# Fitting an antibody to a bacterial ABM domain

The site on this bacterial ABM domain-containing protein poses a problem of mixed chemistry. Acidic side chains and arginines lie close together, with hydrophobic patches between them, so an antibody Fv meets opposite charges and nonpolar surface within one footprint.

Target sequence: MIALVVTINIKPGFKDQFMASMMGDARGSNNDEPGCLRFDVLQDNEDENQIHLYEIYKDDAAVEAHRNAPHYVKWREECKDWFATENVRRLATPVYPPPEKWEKRAPVD

Starting Fv: VH: QVQLVQSGAEVKKPGASVKVSCKAFGYTFTIHLLHWVRQAPGQGLEWVGWISPSSGTTNYAQKFQGRVTMTRDTSISTAYMELSRLRSDDTAVYYCARYNILYYYFDIWGQGTMVTVSS VL: DIQMTQSPSSVSASVGDRVTIACRASESVQNDLNWYQQRPGKAPQLLIYAAKNRASGVPSRFSGSGSGTDFTLTINSLQPEDFATYYCQQSFHGKTTFGGGTKLEIK

Structure prediction before any mutation:
């Protein structure tokens, strides 16, 4: 079980376009990837142009599957010029809840 | 501190099989993909495939489909690559390499295992 | 599969020279292009990742550039330790591929 925690700084003036594209990646990851157990898009409360992603994958092969997914590839291409800085990425091991208590989230529109 | 240590050199006849091991030290074995890459004498790098140490899921280059099998034993943090029906053009150094799933590169390489196939 | 074409296949140069190595992908790999250095008898080592970022401990005389299909590795002011073989590698698709390599030899 692998957690990926990402902080993204969106280039000022591109928030709306970025968020529209981000929802495509989020919906695709949550709904169409069997190995993606959680994909949360979080708005930073102090910086309107900063978001945080909280992603849970079954394993390292599921992270690789996400990286090759058409919705992720599309998101990268659409957003390529809208990042203000390089994304901050952290790889973590979920400790609580224990792995056997995780279940994939139901599809969400 | 973080390292991959491979088994020793092998000499095989055509038609035989070889199994190369790769033991991981200094990191959590199950959080990164492990790739196998080979290099024939005087030649470039050729990707063979990868294994997920966590699930045992594999992805092989088409050239090796049906001849390569990648496995692992998580209890000893060790991955294996077996190549069957060996030919003289399988003579190469075989590397295992850790694939950093955060940044998408090979950050740690094993020392390589020379496999010589000769009649 | 994405094919990676490196040029030149070899180059002779002197200490202090500037060398440029090209890598072309058969389709866009965005910025998922890495460079490795391999010294004789040794395993490859990461040099540049994501087209332009130097790995930890890599000297500033190494720089990478490009995006999409066309990429370059530049070595400014060659040092004796830079004579090695250089490989590009695309990491855009799960079936990763390497360029054919560029051997950098002392003149």
């Amino acid at each position: 079980m692998i957690a990926l925690v990402v902080t993204i700084n969106i280039k000022p003036g591109f928030k709306d376009q970025f968020m529209a594209s981000m929802m495509g990646d989020a919906r695709g990851s949550n709904n169409d990837e069997p190995g993606c157990l959680r994909f949360d898009v979080l708005q930073d409360n102090e910086d309107e142009n900063q978001i945080h992603l909280y992603e849970i994958y079954k394993d390292d092969a599921a992270v690789e599957a996400h990286r090759n997914a058409p919705h992720y590839v599309k998101w990268r291409e659409e957003c390529k010029d809208w990042f203000a800085t390089e994304n901050v990425r952290r790889l973590a091991t979920p400790v609580y809840p224990p792995p056997e208590k995780w279940e994939k989230r139901a599809p969400v529109d | 501190q973080v390292q991959l240590v491979q088994s020793g050199a092998e000499v095989k006849k055509p038609g035989a099989s070889v199994k190369v091991s790769c033991k991981a030290f200094g990191y959590t074995f199950t959080i990164h993909l492990l790739h196998w890459v080979r290099q024939a004498p005087g030649q470039g790098l050729e990707w063979v495939g990868w294994i997920s140490p966590s699930s045992g899921t594999t992805n092989y280059a088409q050239k090796f489909q049906g001849r390569v099998t990648m496995t692992r034993d998580t209890s000893i943090s060790t991955a294996y690559m077996e190549l069957s029906r060996l030919r003289s053009d399988d003579t190469a150094v075989y590397y295992c390499a850790r694939y950093n799933i955060l940044y998408y590169y090979f950050d740690i390489w094993g020392q390589g295992t020379m496999v010589t196939v000769s009649s | 599969d994405i094919q990676m074409t490196q040029s030149p296949s070899s180059v002779s140069a002197s200490v202090g020279d500037r060398v440029t190595i090209a890598c072309r992908a058969s389709e866009s790999v965005q910025n998922d292009l890495n460079w490795y250095q391999q010294r004789p008898g040794k395993a490859p080592q990461l040099l540049i990742y994501a087209a332009k970022n130097r790995a930890s401990g890599v000297p500033s005389r190494f720089s990478g550039s490009g995006s999409g299909t066309d990429f370059t590795l530049t070595i400014n002011s060659l040092q004796p330790e830079d004579f090695a073989t250089y490989y590009c590698q695309q990491s855009f698709h799960g079936k990763t591929t390497f360029g054919g390599g560029t051997k950098l030899e002392i003149k």

All structures and outcomes here are computed, not measured. Residues are numbered sequentially along each chain, without an antibody numbering scheme. Each trial modifies the best design so far, called the reference, and is compared with it.

## Along the helices and strands

Trial 1. If light-chain G94Q were made, would binding suffer?

Prediction: No, it would hold steady. This CDR-L3 position keeps its backbone hydrogen bond to target N68, and glutamine adds packing against target E64 and N68. The extra contact brings no evident benefit, and glycine stays.

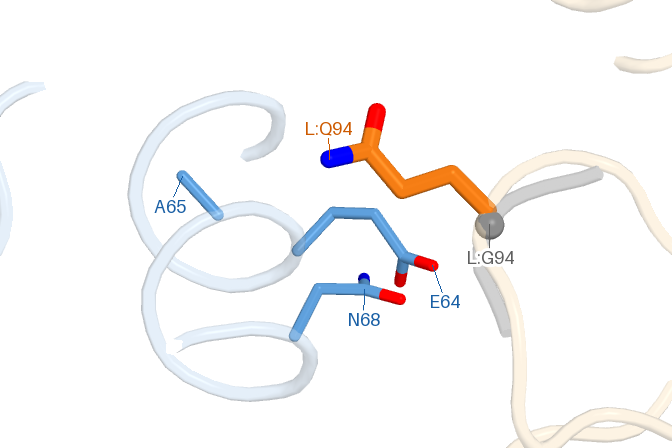
Light-chain G94Q beside target E64, A65 and N68, with the old side chain gray, the new one orange and target residues blue. Each close-up shows one of several predicted models, with close polar atoms joined by dashes; the text counts only contacts that most of the models share.

Trial 2. Is it true that heavy-chain L33N and Y103E with light-chain N31D would leave binding unaffected?

Prediction: No, binding would drop. In CDR-H1, heavy-chain N33 still meets target D60 but loses leucine's packing against target E64. Light-chain D31 loses a hydrogen bond to target R76 despite its complementary charge, and heavy-chain I101 parts from target L91. Heavy-chain position 103 only grazes target R89 either way. Any of the losses could contribute.

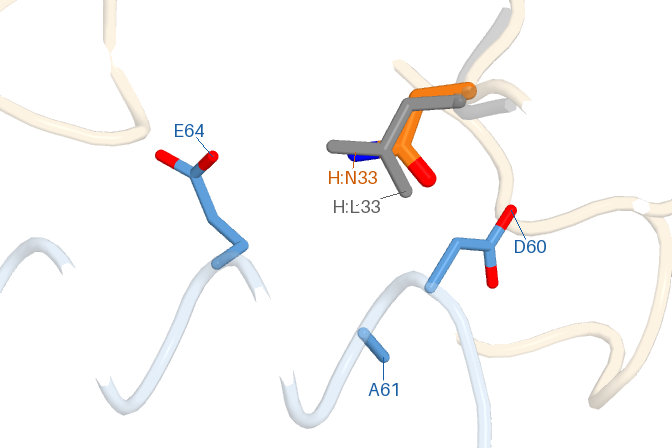
Heavy-chain L33N with target D60, A61 and E64.

Trial 3. Compared with the reference, does heavy-chain Y105N with light-chain N31K and N53K improve binding?

Prediction: Yes, computed binding improves, and this becomes the reference. Light-chain K53 in CDR-L2 forms a salt bridge to target loop residue E86, which the shorter, neutral asparagine hardly reaches. Light-chain K31 gives up the hydrogen bond to target R76. Heavy-chain position 105 has no stable contact before or after, but its neighbor Y104 gains a hydrogen bond to target R89. The salt bridge plausibly helps, though no change is isolated.

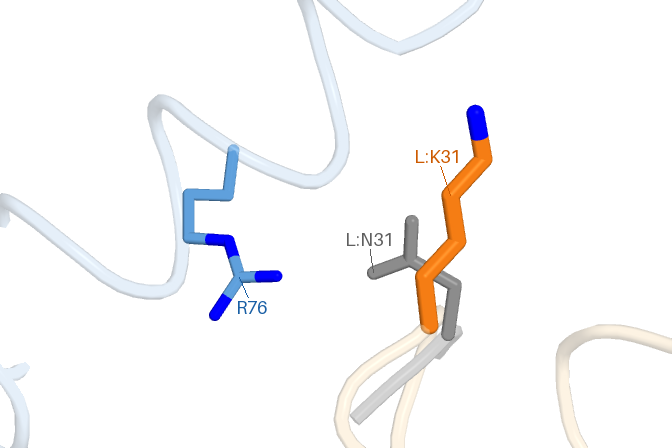
Light-chain N31K beside target R76.

Trial 4. Is the variant with heavy-chain L33G and L102Y and light-chain F92Q a poorer binder than the reference?

Prediction: Yes, it is expected to be far poorer. The original side chains all supply packing: heavy-chain L33 against target D60 and E64, heavy-chain L102 against target R89 and L91, and light-chain F92 against target V73. The variant cannot be placed reliably, so its contacts are unknown.

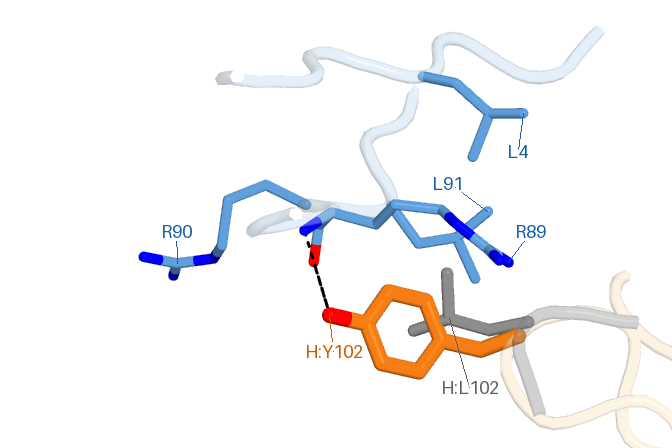
Heavy-chain L102Y with target L4, R89, R90 and L91.

Trial 5. True or false: heavy-chain S52A and I101M with light-chain F92P would outperform the reference.

Prediction: False, the variant would underperform. Heavy-chain A52 rests against target A61 but lacks the hydroxyl that bonds to target D60, and heavy-chain M101 loses contact with target L91. Light-chain P92 gives up packing against target V73, while neighboring light-chain S91 loses its backbone hydrogen bond to target R67. New packing elsewhere apparently fails to compensate.

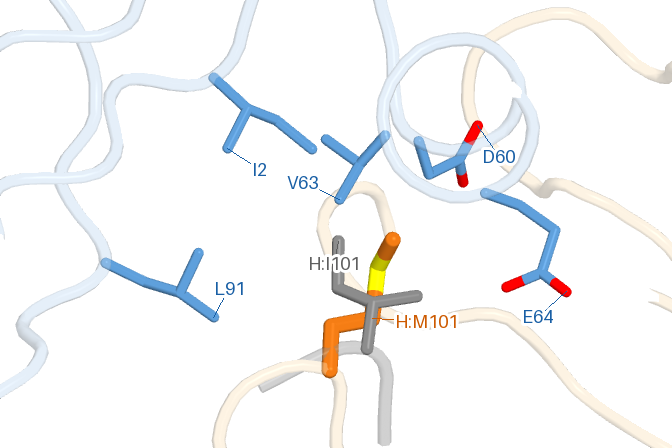
Heavy-chain I101M among target I2, D60, V63, E64 and L91.

## Around the heavy-chain loops

Trial 6. What happens to binding with heavy-chain I31H, S55H and I101L?

Prediction: Modelled binding is roughly unchanged, so the reference stays. Heavy-chain H55 reaches further than serine, packing against target K58 and D59 and hydrogen bonding to the latter. Heavy-chain Y99 gains a hydrogen bond to target E64. However, heavy-chain L101 loses target L91, and heavy-chain position 31 remains peripheral. Gains and losses may cancel.

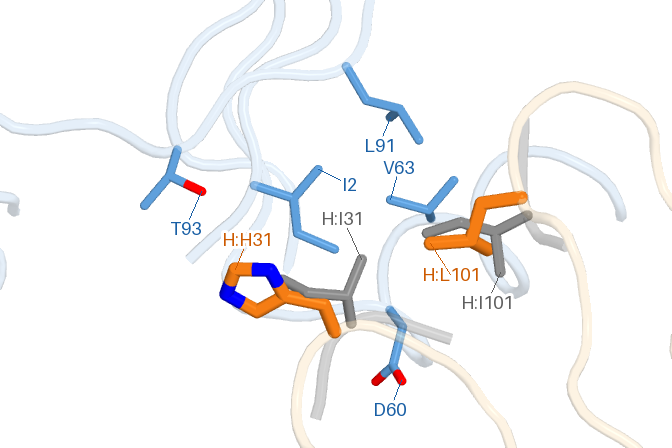
Heavy-chain I101L and I31H with target I2, D60, V63, L91 and T93.

Trial 7. If heavy-chain L102S were made, would binding suffer?

Prediction: Yes, binding would suffer. Serine keeps this CDR-H3 position's backbone hydrogen bond to target R89 but loses the packing against target R89 and L91. This suggests that leucine's nonpolar bulk matters along the strand.

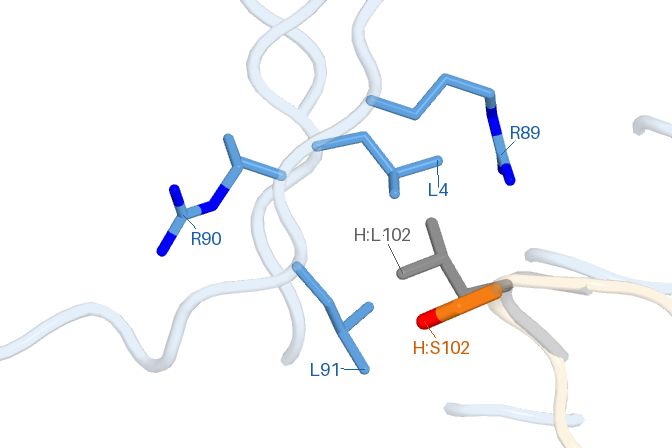
Heavy-chain L102S with target L4, R89, R90 and L91.

Trial 8. Is it true that heavy-chain W50Y would leave binding unaffected?

Prediction: No, binding would drop. This CDR-H2 tryptophan lies against target A61, whereas tyrosine only brushes target E64. The smaller ring probably cannot cover the alanine's methyl group as the broad indole does.

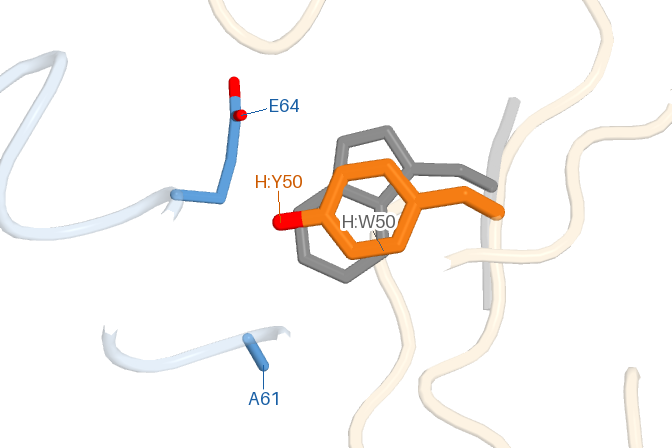
Heavy-chain W50Y beside target A61 and E64.

Trial 9. Compared with the reference, does heavy-chain Y104R improve binding?

Prediction: Yes, computed binding improves, and the change is carried forward. The local contacts do not explain it well: arginine keeps packing against target R67, but loses tyrosine's hydrogen bonds to target R67 and R89 and brings positive charge near target R67 and R76. Light-chain D32 and S91 also lose their bonds to target R67. The benefit may be indirect, since heavy-chain Y99 now packs against and hydrogen bonds to target E64, and light-chain Q30 bonds to the backbone of target V73.

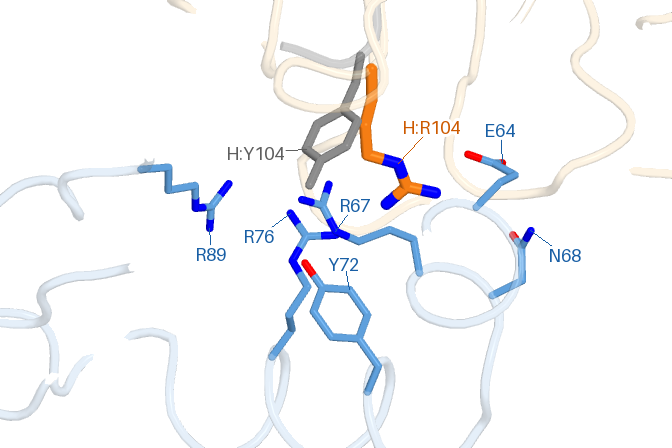
Heavy-chain Y104R among target E64, R67, N68, Y72, R76 and R89.

Trial 10. Is the heavy-chain Y103N variant a poorer binder than the reference?

Prediction: No, it is modelled as equivalent, and tyrosine stays. The ring has no lasting target contact and asparagine merely skims target R89, so this side chain seems to contribute little.

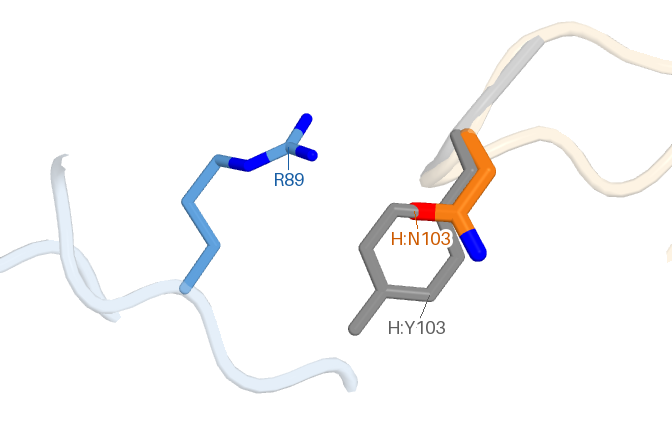
Heavy-chain Y103N near target R89.

## Where the light chain meets the helices

Trial 11. True or false: heavy-chain I31S with light-chain F92Y would outperform the reference.

Prediction: False, it would underperform by a wide margin. Light-chain Y92 leaves target V73 to lie against target R76 and hydrogen bond to target E77. Light-chain Q30 switches its backbone partner from target V73 to R76. Heavy-chain position 31 makes only glancing contact either way. Disengaging target V73 is a plausible cause, but the changes are not tested separately.

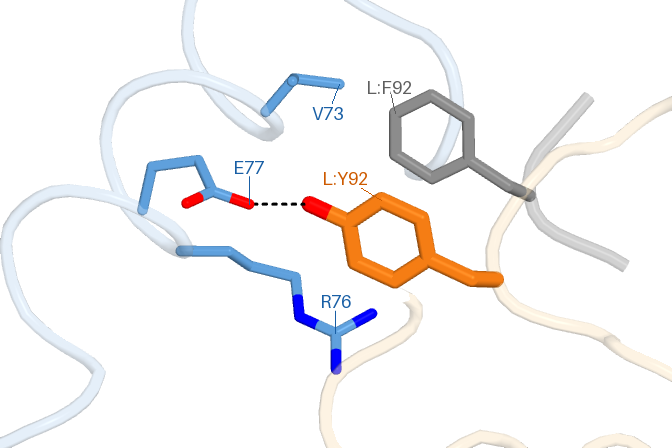
Light-chain F92Y with target V73, R76 and E77.

Trial 12. What happens to binding with heavy-chain W50Y and S55A plus light-chain Q30Y?

Prediction: Computed binding gets much weaker, and no dependable bound arrangement emerges. The changes remove the heavy-chain S55 hydroxyl that bonds to target D59 and the light-chain Q30 amide that bonds to target V73 and R76. Heavy-chain W50Y, opposite target A61, is already unfavorable alone in trial 8, so the cost may be shared.

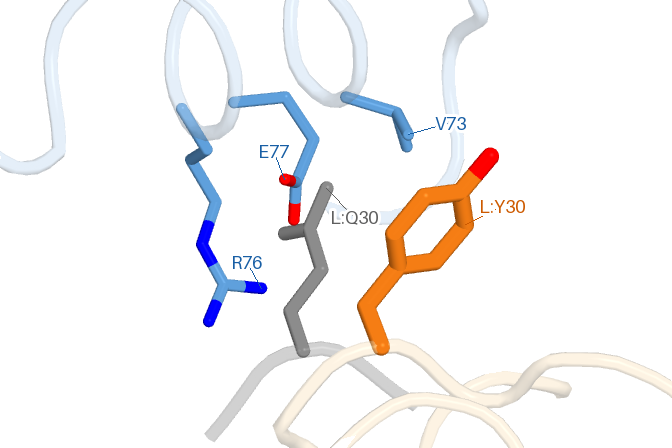
Light-chain Q30Y with target V73, R76 and E77.

Trial 13. If light-chain Q30H were made, would binding suffer?

Prediction: Yes, binding would suffer greatly. Histidine at this CDR-L1 position packs against target R76 and E77 but loses the hydrogen bonds to target R76 and the V73 backbone. Further away, heavy-chain Y99 releases target E64, and heavy-chain L102 releases target L91. Glutamine's flexible amide may help seat the whole Fv.

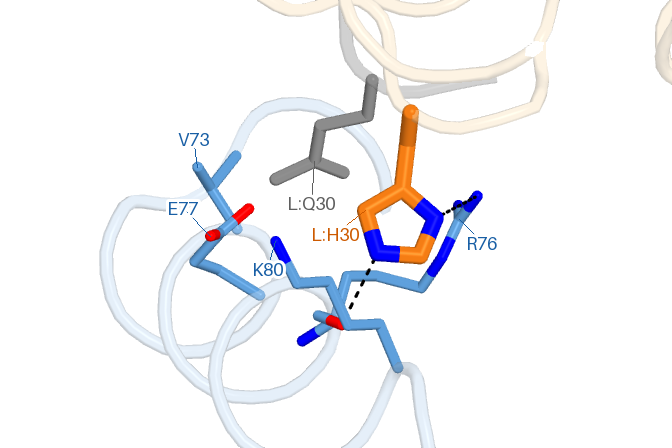
Light-chain Q30H among target V73, R76, E77 and K80.

Trial 14. Is it true that heavy-chain F106L with light-chain H93S would leave binding unaffected?

Prediction: No, binding would rise, and both changes join the reference. Heavy-chain position 106 makes no stable target contact in either form. Light-chain S93, like histidine, only grazes target N68, and now also brushes target E64. Light-chain K31 gains packing against target R76, while light-chain G94 loses its backbone bond to target N68. These small shifts leave the gain unexplained.

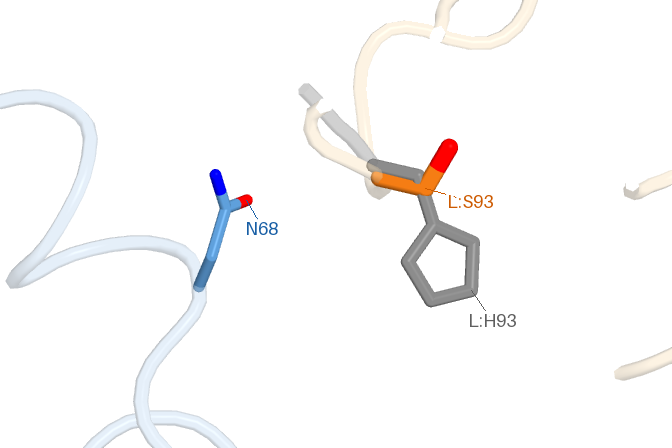
Light-chain H93S beside target N68.

## The acidic stretch and its neighbors

Trial 15. Compared with the reference, do heavy-chain W50M and S52K improve binding?

Prediction: No, expected binding declines sharply, with no trustworthy placement on the target. The variant lacks both the indole that covers target A61 and the hydroxyl that bonds to target D60. Lysine complements the nearby acids in charge but may be too long for the space.

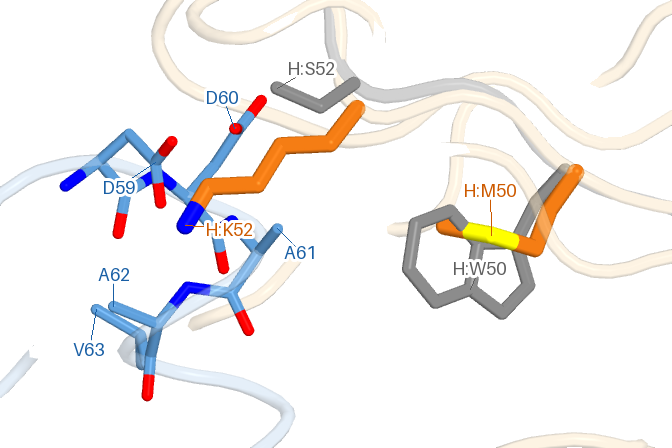
Heavy-chain S52K and W50M, with the variant laid onto the reference's pose, near target D59, D60, A61, A62 and V63.

Trial 16. Is the light-chain G94N variant a poorer binder than the reference?

Prediction: No, it is expected to be equivalent, and glycine stays. Both residues make only marginal contact with target N68. As in trial 1, the position seems to accept a neutral amide without profiting from it.

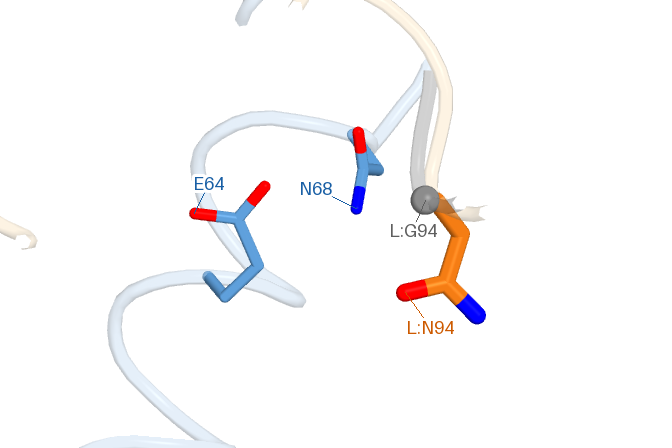
Light-chain G94N near target E64 and N68.

Trial 17. True or false: heavy-chain S52R and Y99F with light-chain G94R would outperform the reference.

Prediction: False, it would fall far short, and its position on the target is uncertain. The heavy-chain changes remove hydroxyls that bond to target D60 and E64, while the light-chain change adds bulk and charge where glycine skims target N68. As in trial 15, crowding at heavy-chain position 52 is possible but unproven.

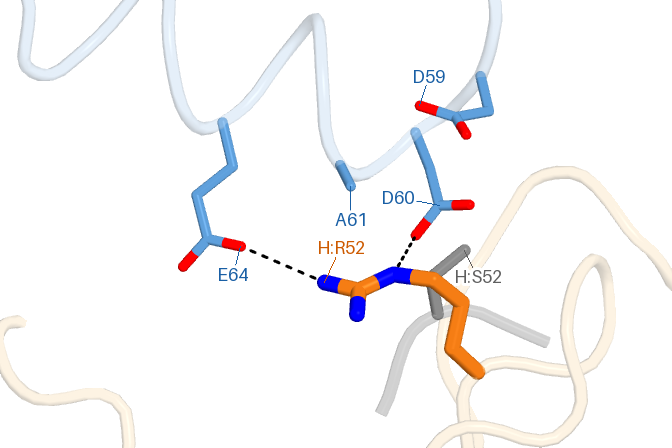
Heavy-chain S52R with target D59, D60, A61 and E64.

Trial 18. What happens to binding with heavy-chain Y99F and I101L plus light-chain F92G?

Prediction: Modelled binding is about the same, so the reference stays. Heavy-chain F99 keeps its packing against target E64 without the hydrogen bond. Heavy-chain L101 adds contact with target I2 but loses a backbone bond to target R67. Light-chain G92 trades packing against target V73 for backbone hydrogen bonds to target R67 and R76. The Fv shifts and light-chain E27 gains a salt bridge to target R76, which may offset the losses.

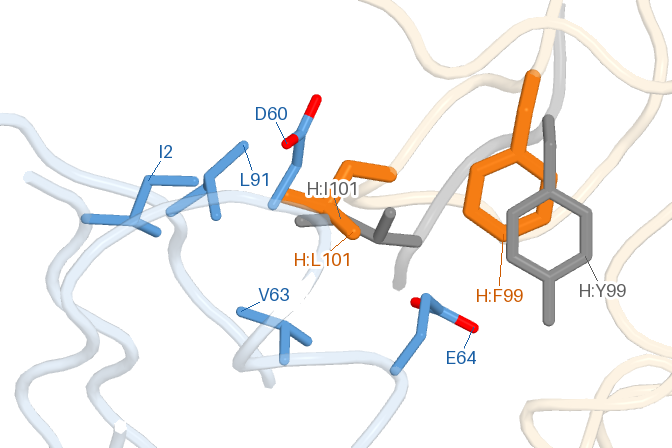
Heavy-chain I101L and Y99F with target I2, D60, V63, E64 and L91.

## The whole interface

The best design carries heavy-chain Y104R, Y105N and F106L with light-chain N31K, N53K and H93S. It is predicted to bind far better than the starting Fv, with a confidently modelled interface.

Final Fv: VH: QVQLVQSGAEVKKPGASVKVSCKAFGYTFTIHLLHWVRQAPGQGLEWVGWISPSSGTTNYAQKFQGRVTMTRDTSISTAYMELSRLRSDDTAVYYCARYNILYRNLDIWGQGTMVTVSS VL: DIQMTQSPSSVSASVGDRVTIACRASESVQKDLNWYQQRPGKAPQLLIYAAKKRASGVPSRFSGSGSGTDFTLTINSLQPEDFATYYCQQSFSGKTTFGGGTKLEIK

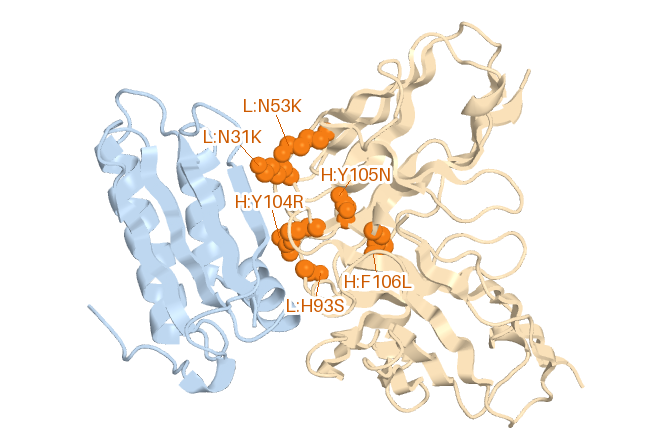
The whole final complex, with the target pale blue, the binder pale orange and side chains that differ from the start shown as orange spheres.

What does this target want from a binder? Single changes give the clearest guidance. The predictions favor a broad aromatic at heavy-chain W50 over target A61, nonpolar bulk at heavy-chain L102 against the strand bearing target R89, and an amide at light-chain Q30 for target V73 and R76. They also prefer arginine to tyrosine at heavy-chain position 104, which in the final model forms a salt bridge to target E64 and a hydrogen bond to target N68.

With less certainty, they favor small hydroxyl side chains at heavy-chain S52 and S55 for target D60 and D59, and aliphatic packing from heavy-chain L33 and I101 around target D60. Light-chain D32 and K53 supply opposite charges to target R76 and E86. Heavy-chain Y99 and light-chain F92 engage target E64 and V73, although a shifted arrangement tolerates replacing both.

The predictions argue against a ring at light-chain position 30, against shrinking heavy-chain W50 or L102 and, from combined changes only, against long basic residues at heavy-chain position 52. Charge matching alone is an unreliable guide here, and the favored changes are best judged by their effect across the whole interface.